The target is DNA-binding protein HU from Pilibacter termitis.

Target sequence: MIGKQELVEELANRTGLSKKEAKLAHETIFQLIQEQLAKGKRVKLVGFGAFFVKTRVAHIGIHPTTRERIQVPETNVPLFRPGTHLRKAINQRGVE

Starting binder sequence: DDDEDDEDDEEFNLKLALTLAKRLAEQSKSKKVAAAIAILWVEMTMSPKGRKKAKKIIKKALKKSKDAKDFVKEMKKALEES

Structure prediction before any mutation:
């Protein structure tokens, strides 16, 4: 499993940026993605996939134990739709 | 199916590249860092044709500019004119 630190180091190596500069670039990209999703906008990364927000509408549900009607509030869920290239890449791997 | 509305998406992604460049220019004070983030974003989000054109604009703005603030101004001007 690799995380932020490993990604930042690889970014620095590939771009010639310092580790501090690469960390800032990494953080800024994800902050921008978060901001766009917060506005309800899509972020499409051609050849990889798209980030978007799905709204689950408010509705009346039934509590399974008390059988009371309950208000289920509207919720927003962040989602990722993988693109064709990414889907193919993970299915070309050997199983292990 | 995968090609619908690609030109609108690319315009949106160019605006995001400028936003990223502006933020990094303000924080790092480096035109090199601002250009690098803009090029990286374009590489990740645009078609081969679109990224080639956008990278040319970004690199030209980098050469013309004297500092990070100037780079952001030059990049914005060039993107609006293209």
């Amino acid at each position: 499993m690799i995380g932020k630190q490993e990604l930042v180091e690889e970014l620095a190596n590939r771009t010639g940026l310092s580790k501090k500069e690469a960390k800032l670039a990494h953080e800024t990209i994800f902050q921008l993605i978060q901001e766009q999703l917060a506005k309800g906008k899509r972020v499409k990364l051609v050849g990889f996939g798209a980030f978007f927000v799905k709204t689950r509408v408010a509705h009346i549900g039934i509590h399974p134990t008390t059988r009371e009607r309950i208000q289920v509030p509207e919720t927003n869920v962040p989602l990722f739709r993988p693109g064709t290239h990414l889907r193919k890449a993970i299915n070309q791997r050997g199983v292990e | 199916d995968d090609d619908e509305d690609d030109e609108d998406d690319e315009e949106f992604n160019l605006k995001l590249a400028l936003t990223l460049a502006k933020r990094l220019a303000e924080q790092s004070k480096s035109k090199k860092v601002a250009a690098a983030i803009a090029i990286l974003w374009v590489e990740m989000t645009m078609s081969p044709k679109g990224r080639k054109k956008a990278k040319k604009i970004i690199k030209k703005a980098l050469k013309k500019s004297k500092d990070a603030k100037d780079f952001v101004k030059e990049m914005k001007k060039a993107l609006e004119e293209s």

All structures and binding changes here are computed predictions, not measurements.

## Trial 1: L24→P/A36→S

The L24→P/A36→S variant shows poorer predicted binding than the starting design, our first parent. Neither settles reliably onto the target, so there are no contacts to compare. Proline may disrupt the binder's helix 1, though we can't separate that from the serine in helix 2.

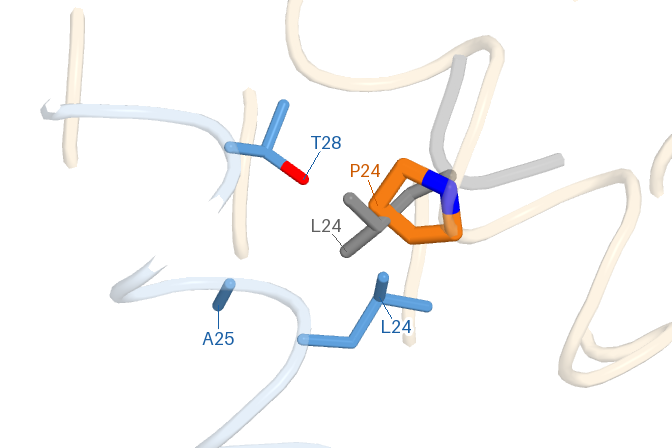
Binder swap L24→P, with the old side chain gray, the new one orange, and target L24, A25 and T28 blue. In every panel, a dashed line is a polar contact in that particular model; only those that persist from model to model count as bonds in the text.

## Trial 2: L16→I

Our calculations indicate that L16→I disfavors complex formation. The binder's placement is still uncertain, but isoleucine branches next to the backbone and may suit helix 1 less well than leucine.

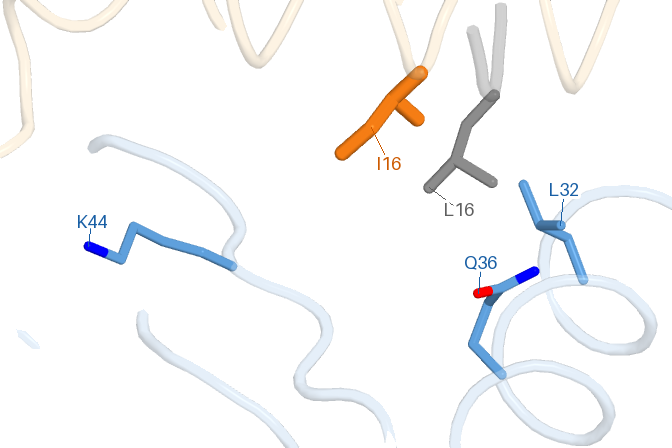
Binder swap L16→I with target L32, Q36 and K44.

## Trial 3: R23→L/W41→F

R23→L/W41→F is expected to leave the binder holding the target less tightly. Helix 1 loses a charge and helix 2 gets a smaller aromatic side chain, but without a dependable complex we can't say which matters.

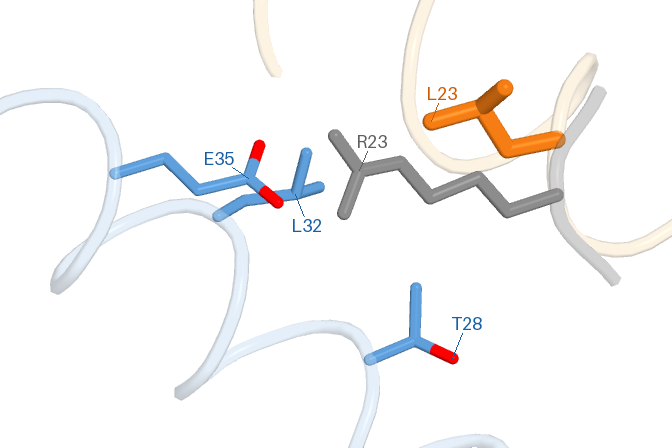
Binder swap R23→L with target T28, L32 and E35.

## Trial 4: L16→Q/A36→L

Against the parent, L16→Q/A36→L loses on predicted affinity. Helix 1 becomes more polar and helix 2 bulkier. The interface remains too ill-defined to explain the loss.

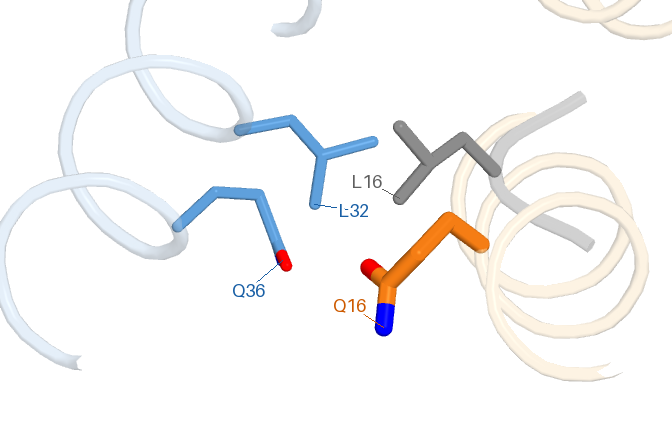
Binder swap L16→Q with target L32 and Q36.

## Trial 5: E4→I/A36→M

After E4→I/A36→M, modelled binding deteriorates. The swaps add hydrophobic bulk to the binder's acidic N-terminal loop and to helix 2, yet no trustworthy contacts emerge. The starting design remains the parent.

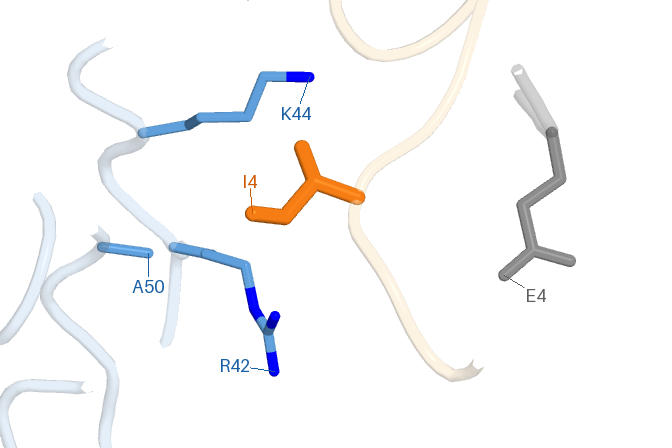
Binder swap E4→I with target R42, K44 and A50, the old binder overlaid on the new pose.

## Trial 6: I37→T

The I37→T variant shows far better predicted binding and becomes the parent. Where the isoleucine version had no clear placement, this one docks, with T37 in helix 2 against target A25 and I29. Threonine keeps the branched shape but is smaller and more polar, so my inference is that isoleucine is too bulky to let the helices meet here.

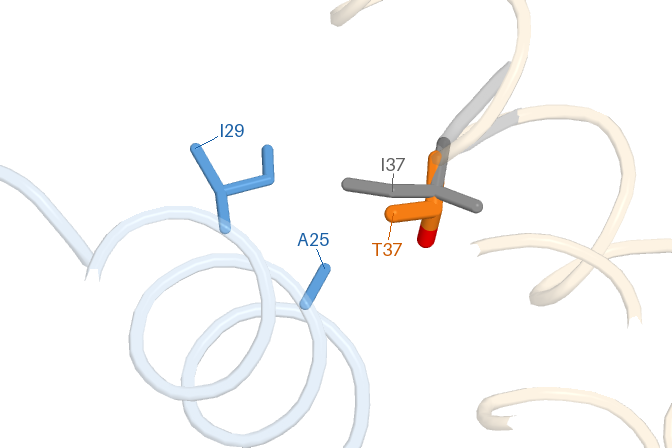
Binder swap I37→T with target A25 and I29.

## Trial 7: D6→E/R23→V

Our calculations indicate that D6→E/R23→V strongly disfavors the complex. In the parent, loop residue D6 has no lasting partner, while R23 in helix 1 lies against target T28 and forms a salt bridge with target E35. The variant no longer docks convincingly. Losing the arginine is the likelier cause, since valine has neither its reach nor its charge.

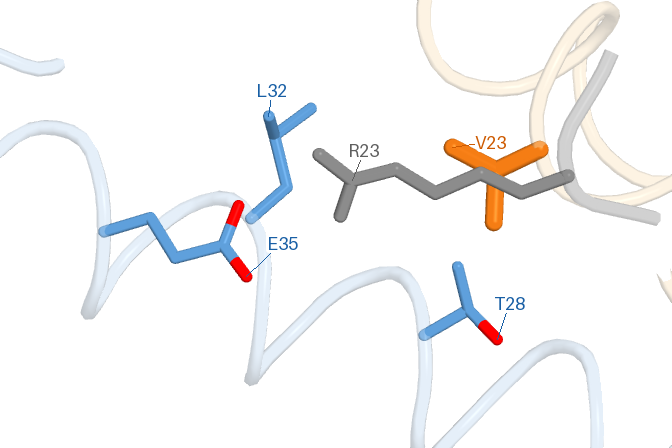
Binder swap R23→V with target T28, L32 and E35.

## Trial 8: L24→V/S47→A

L24→V/S47→A is expected to leave the binder holding the target more tightly, and both swaps carry forward. In helix 1, binder L24 touched target L24 and T28, whereas valine keeps only T28. Binder loop position 47 just grazes target V46, before and after. Binder M44 now meets target L45, so the smaller side chains may let the binder settle differently, but neither swap can take sole credit.

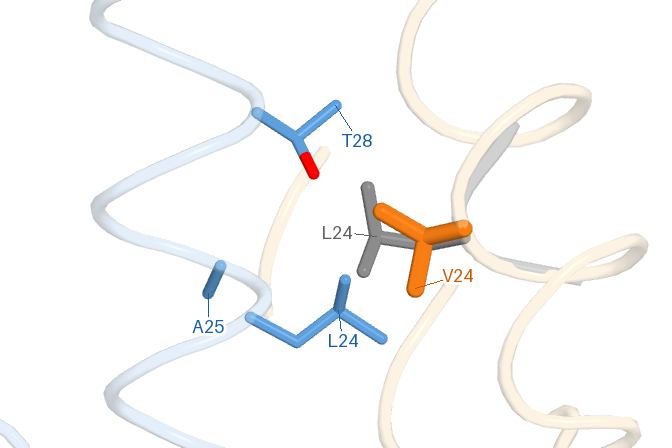
Binder swap L24→V with target L24, A25 and T28.

## Trial 9: L20→I/R23→T

Against the parent, L20→I/R23→T loses heavily on predicted affinity. In helix 1, binder L20 nestles among target T28, I29 and L32, and isoleucine gives up I29. Threonine at 23 still touches target T28 but can't form the salt bridge to E35. Elsewhere, binder F12 gains packing with target Q36, and binder K32 loses it with target L17. As in trial 7, I suspect the missing arginine, though it isn't tested alone.

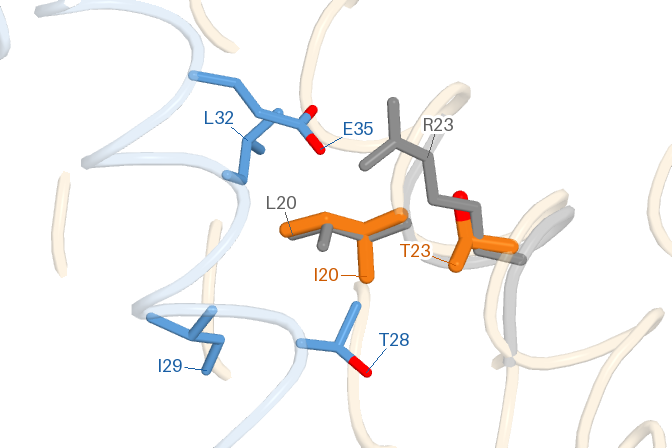
Binder swaps L20→I/R23→T with target T28, I29, L32 and E35.

## Trial 10: E7→L

After E7→L, modelled binding remains comparable, and the parent stays. This loop position loses a backbone hydrogen bond to target K44, and the leucine finds no regular partner. Binder M44 also comes off target L45, so neither contact seems to count for much.

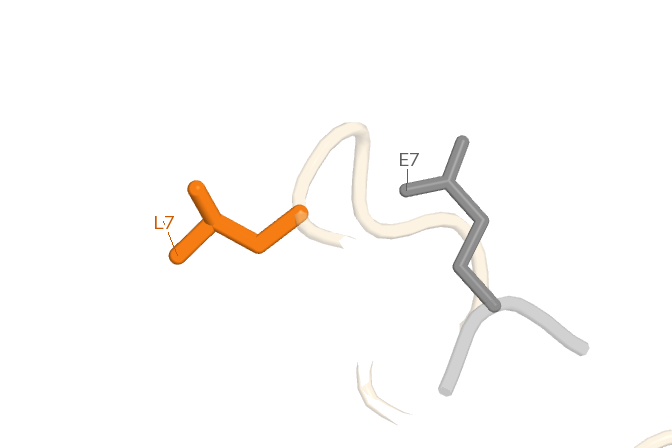
Binder swap E7→L, the old binder overlaid on the new pose, with no target residue near enough to draw.

## Trial 11: F12→E/A36→T

The F12→E/A36→T variant shows better predicted binding and becomes the parent. In helix 1, F12 only brushed target Q36, whereas glutamate forms a salt bridge with target K41. In helix 2, threonine keeps alanine's contact with target L17 and also reaches T15. Binder M44 loses target L45 along the way. The charge pairing and the fuller packing are both plausible gains, and we can't separate them.

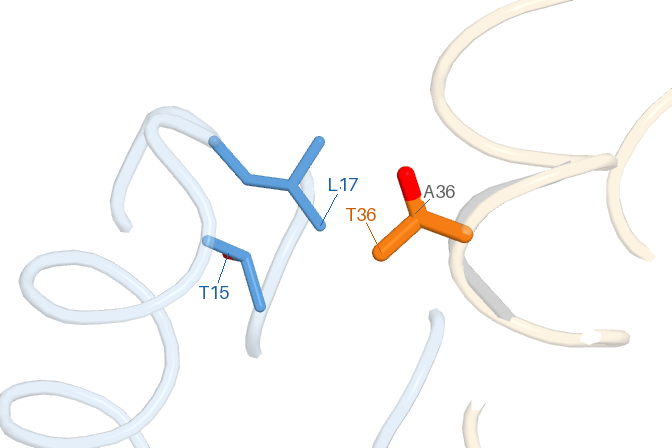
Binder swap A36→T with target T15 and L17.

## Trial 12: K32→E/V33→K

Our calculations indicate that K32→E/V33→K strongly disfavors the complex. In helix 2, K32 skimmed target G16 and L17, and glutamate loses that contact. Binder V33 rested on target E21, while lysine touches both L17 and E21 and forms a salt bridge with the latter.

The wider interface shifts too. Binder L20, V24 and T36 lose target L32, T28 and L17, respectively, while binder T19, L20 and R23 pick up target L32, A25 and Q31. The new salt bridge may come at the cost of better packing elsewhere.

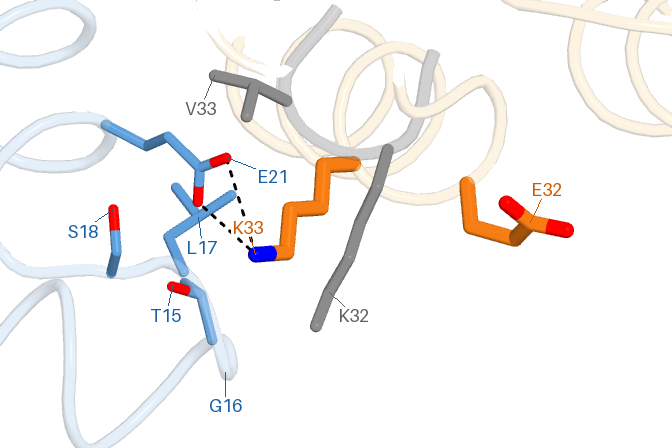
Binder swaps K32→E/V33→K with target T15, G16, L17, S18 and E21.

## Trial 13: D3→E/K32→R

D3→E/K32→R is expected to leave the binder holding the target about as tightly, so neither swap is kept. Binder loop position 3 loses its hydrogen bond to the backbone of target G47. At binder position 32, a light touch on target G16 and L17 gives way to a salt bridge with E21. The effects may cancel, or both may be small.

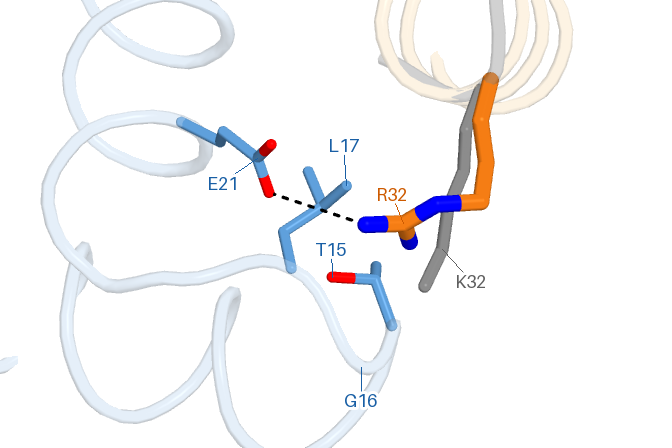
Binder swap K32→R with target T15, G16, L17 and E21.

## Trial 14: E7→R

Against the parent, E7→R ties on predicted affinity and is dropped. In this parent E7 has no persistent target contact, and arginine makes none either, which probably explains why the loop tolerates a charge reversal here.

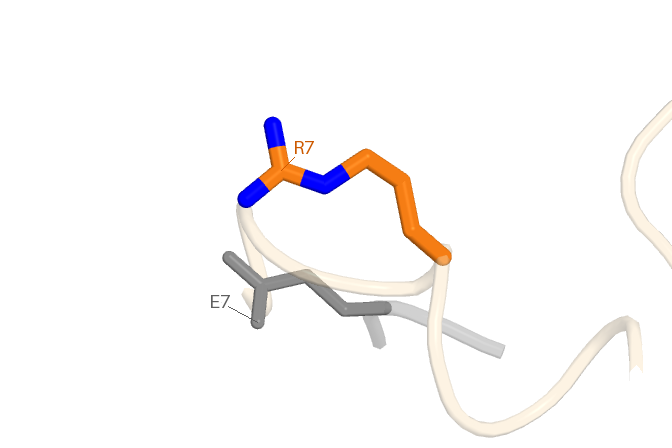
Binder swap E7→R, the old binder overlaid on the new pose, with no target residue near enough to draw.

## Trial 15: D6→T

After D6→T, modelled binding remains comparable, and the parent stands. Binder D6 glanced off target K44, and threonine stays unengaged, while binder D2 gains a backbone hydrogen bond to that lysine. The loop seems able to trade contacts cheaply.

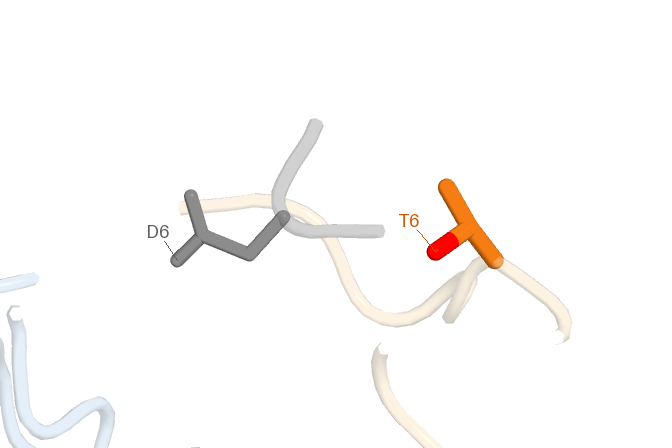
Binder swap D6→T, the old binder overlaid on the new pose, with no target residue near enough to draw.

## Trial 16: D1→S/L20→V

The D1→S/L20→V variant shows essentially unchanged predicted binding and isn't kept. The binder's first residue loses a faint contact with target T84. Valine at 20 retains target T28 but gives up I29 and L32, while binder M44 regains target L45. That tolerance for a branched residue at 20 points further toward R23→T as the trouble in trial 9.

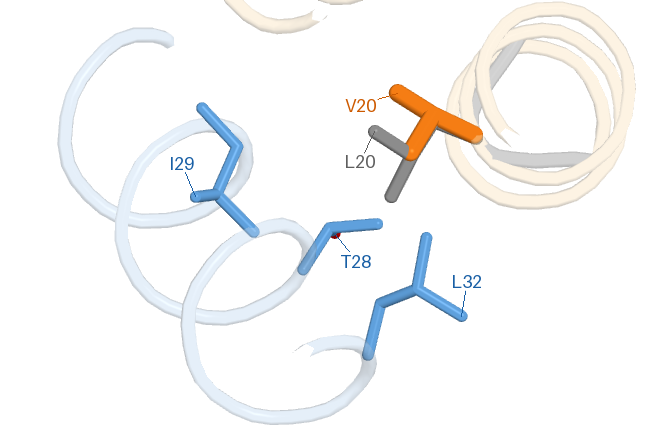
Binder swap L20→V with target T28, I29 and L32.

## Trial 17: M44→L

Our calculations indicate that M44→L is about neutral toward complex formation, so methionine stays. Leucine at this helix 2 position loses the packing with target I29 but preserves the hydrogen bond to target V46. That bond joins backbone to backbone, which may be why the side chain can change.

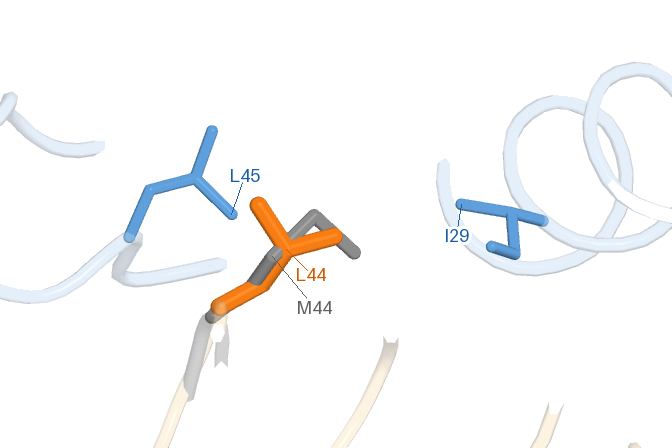
Binder swap M44→L with target I29 and L45.

## What this target wants

The best design is the trial 11 variant, carrying F12→E/L24→V/A36→T/I37→T/S47→A. It is predicted to bind far better than the start, through a well-defined interface.

Final binder sequence: DDDEDDEDDEEENLKLALTLAKRVAEQSKSKKVAATTAILWVEMTMAPKGRKKAKKIIKKALKKSKDAKDFVKEMKKALEES

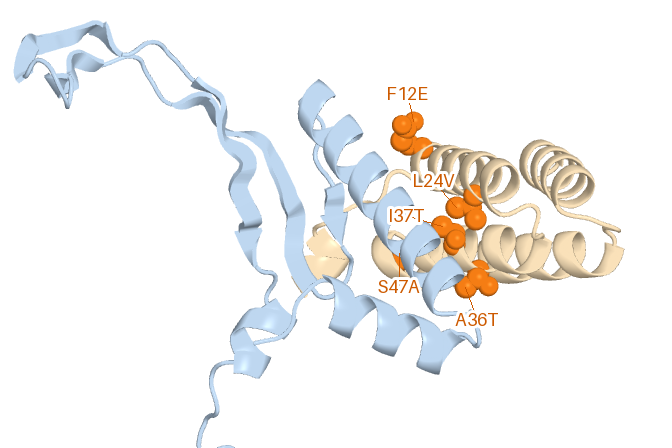
The whole final complex, with the target pale blue, the binder pale orange, and side chains that differ from the start as orange spheres.

The predictions favor two binder helices fitted closely against the largely hydrophobic surface of target A25, T28, I29, L32 and I33. The clearest preference is for compact threonine over isoleucine at binder position 37. Binder L16, L20, L40 and W41 supply the hydrophobic packing, and position 44 adds a backbone hydrogen bond to target V46. Valine at 20 and leucine at 44 appear tolerated.

Around that core, the predictions favor a long, positive R23 facing target E35. They also favor a negative E12 facing target K41 together with T36 against target T15 and L17, and the small V24 together with A47, though each pair is tested only jointly.

They argue against replacing binder R23, putting proline in helix 1, or making the K32→E/V33→K swaps. Changes to the N-terminal loop offer little, and an added salt bridge to target E21 brings no predicted gain in either variant that forms one.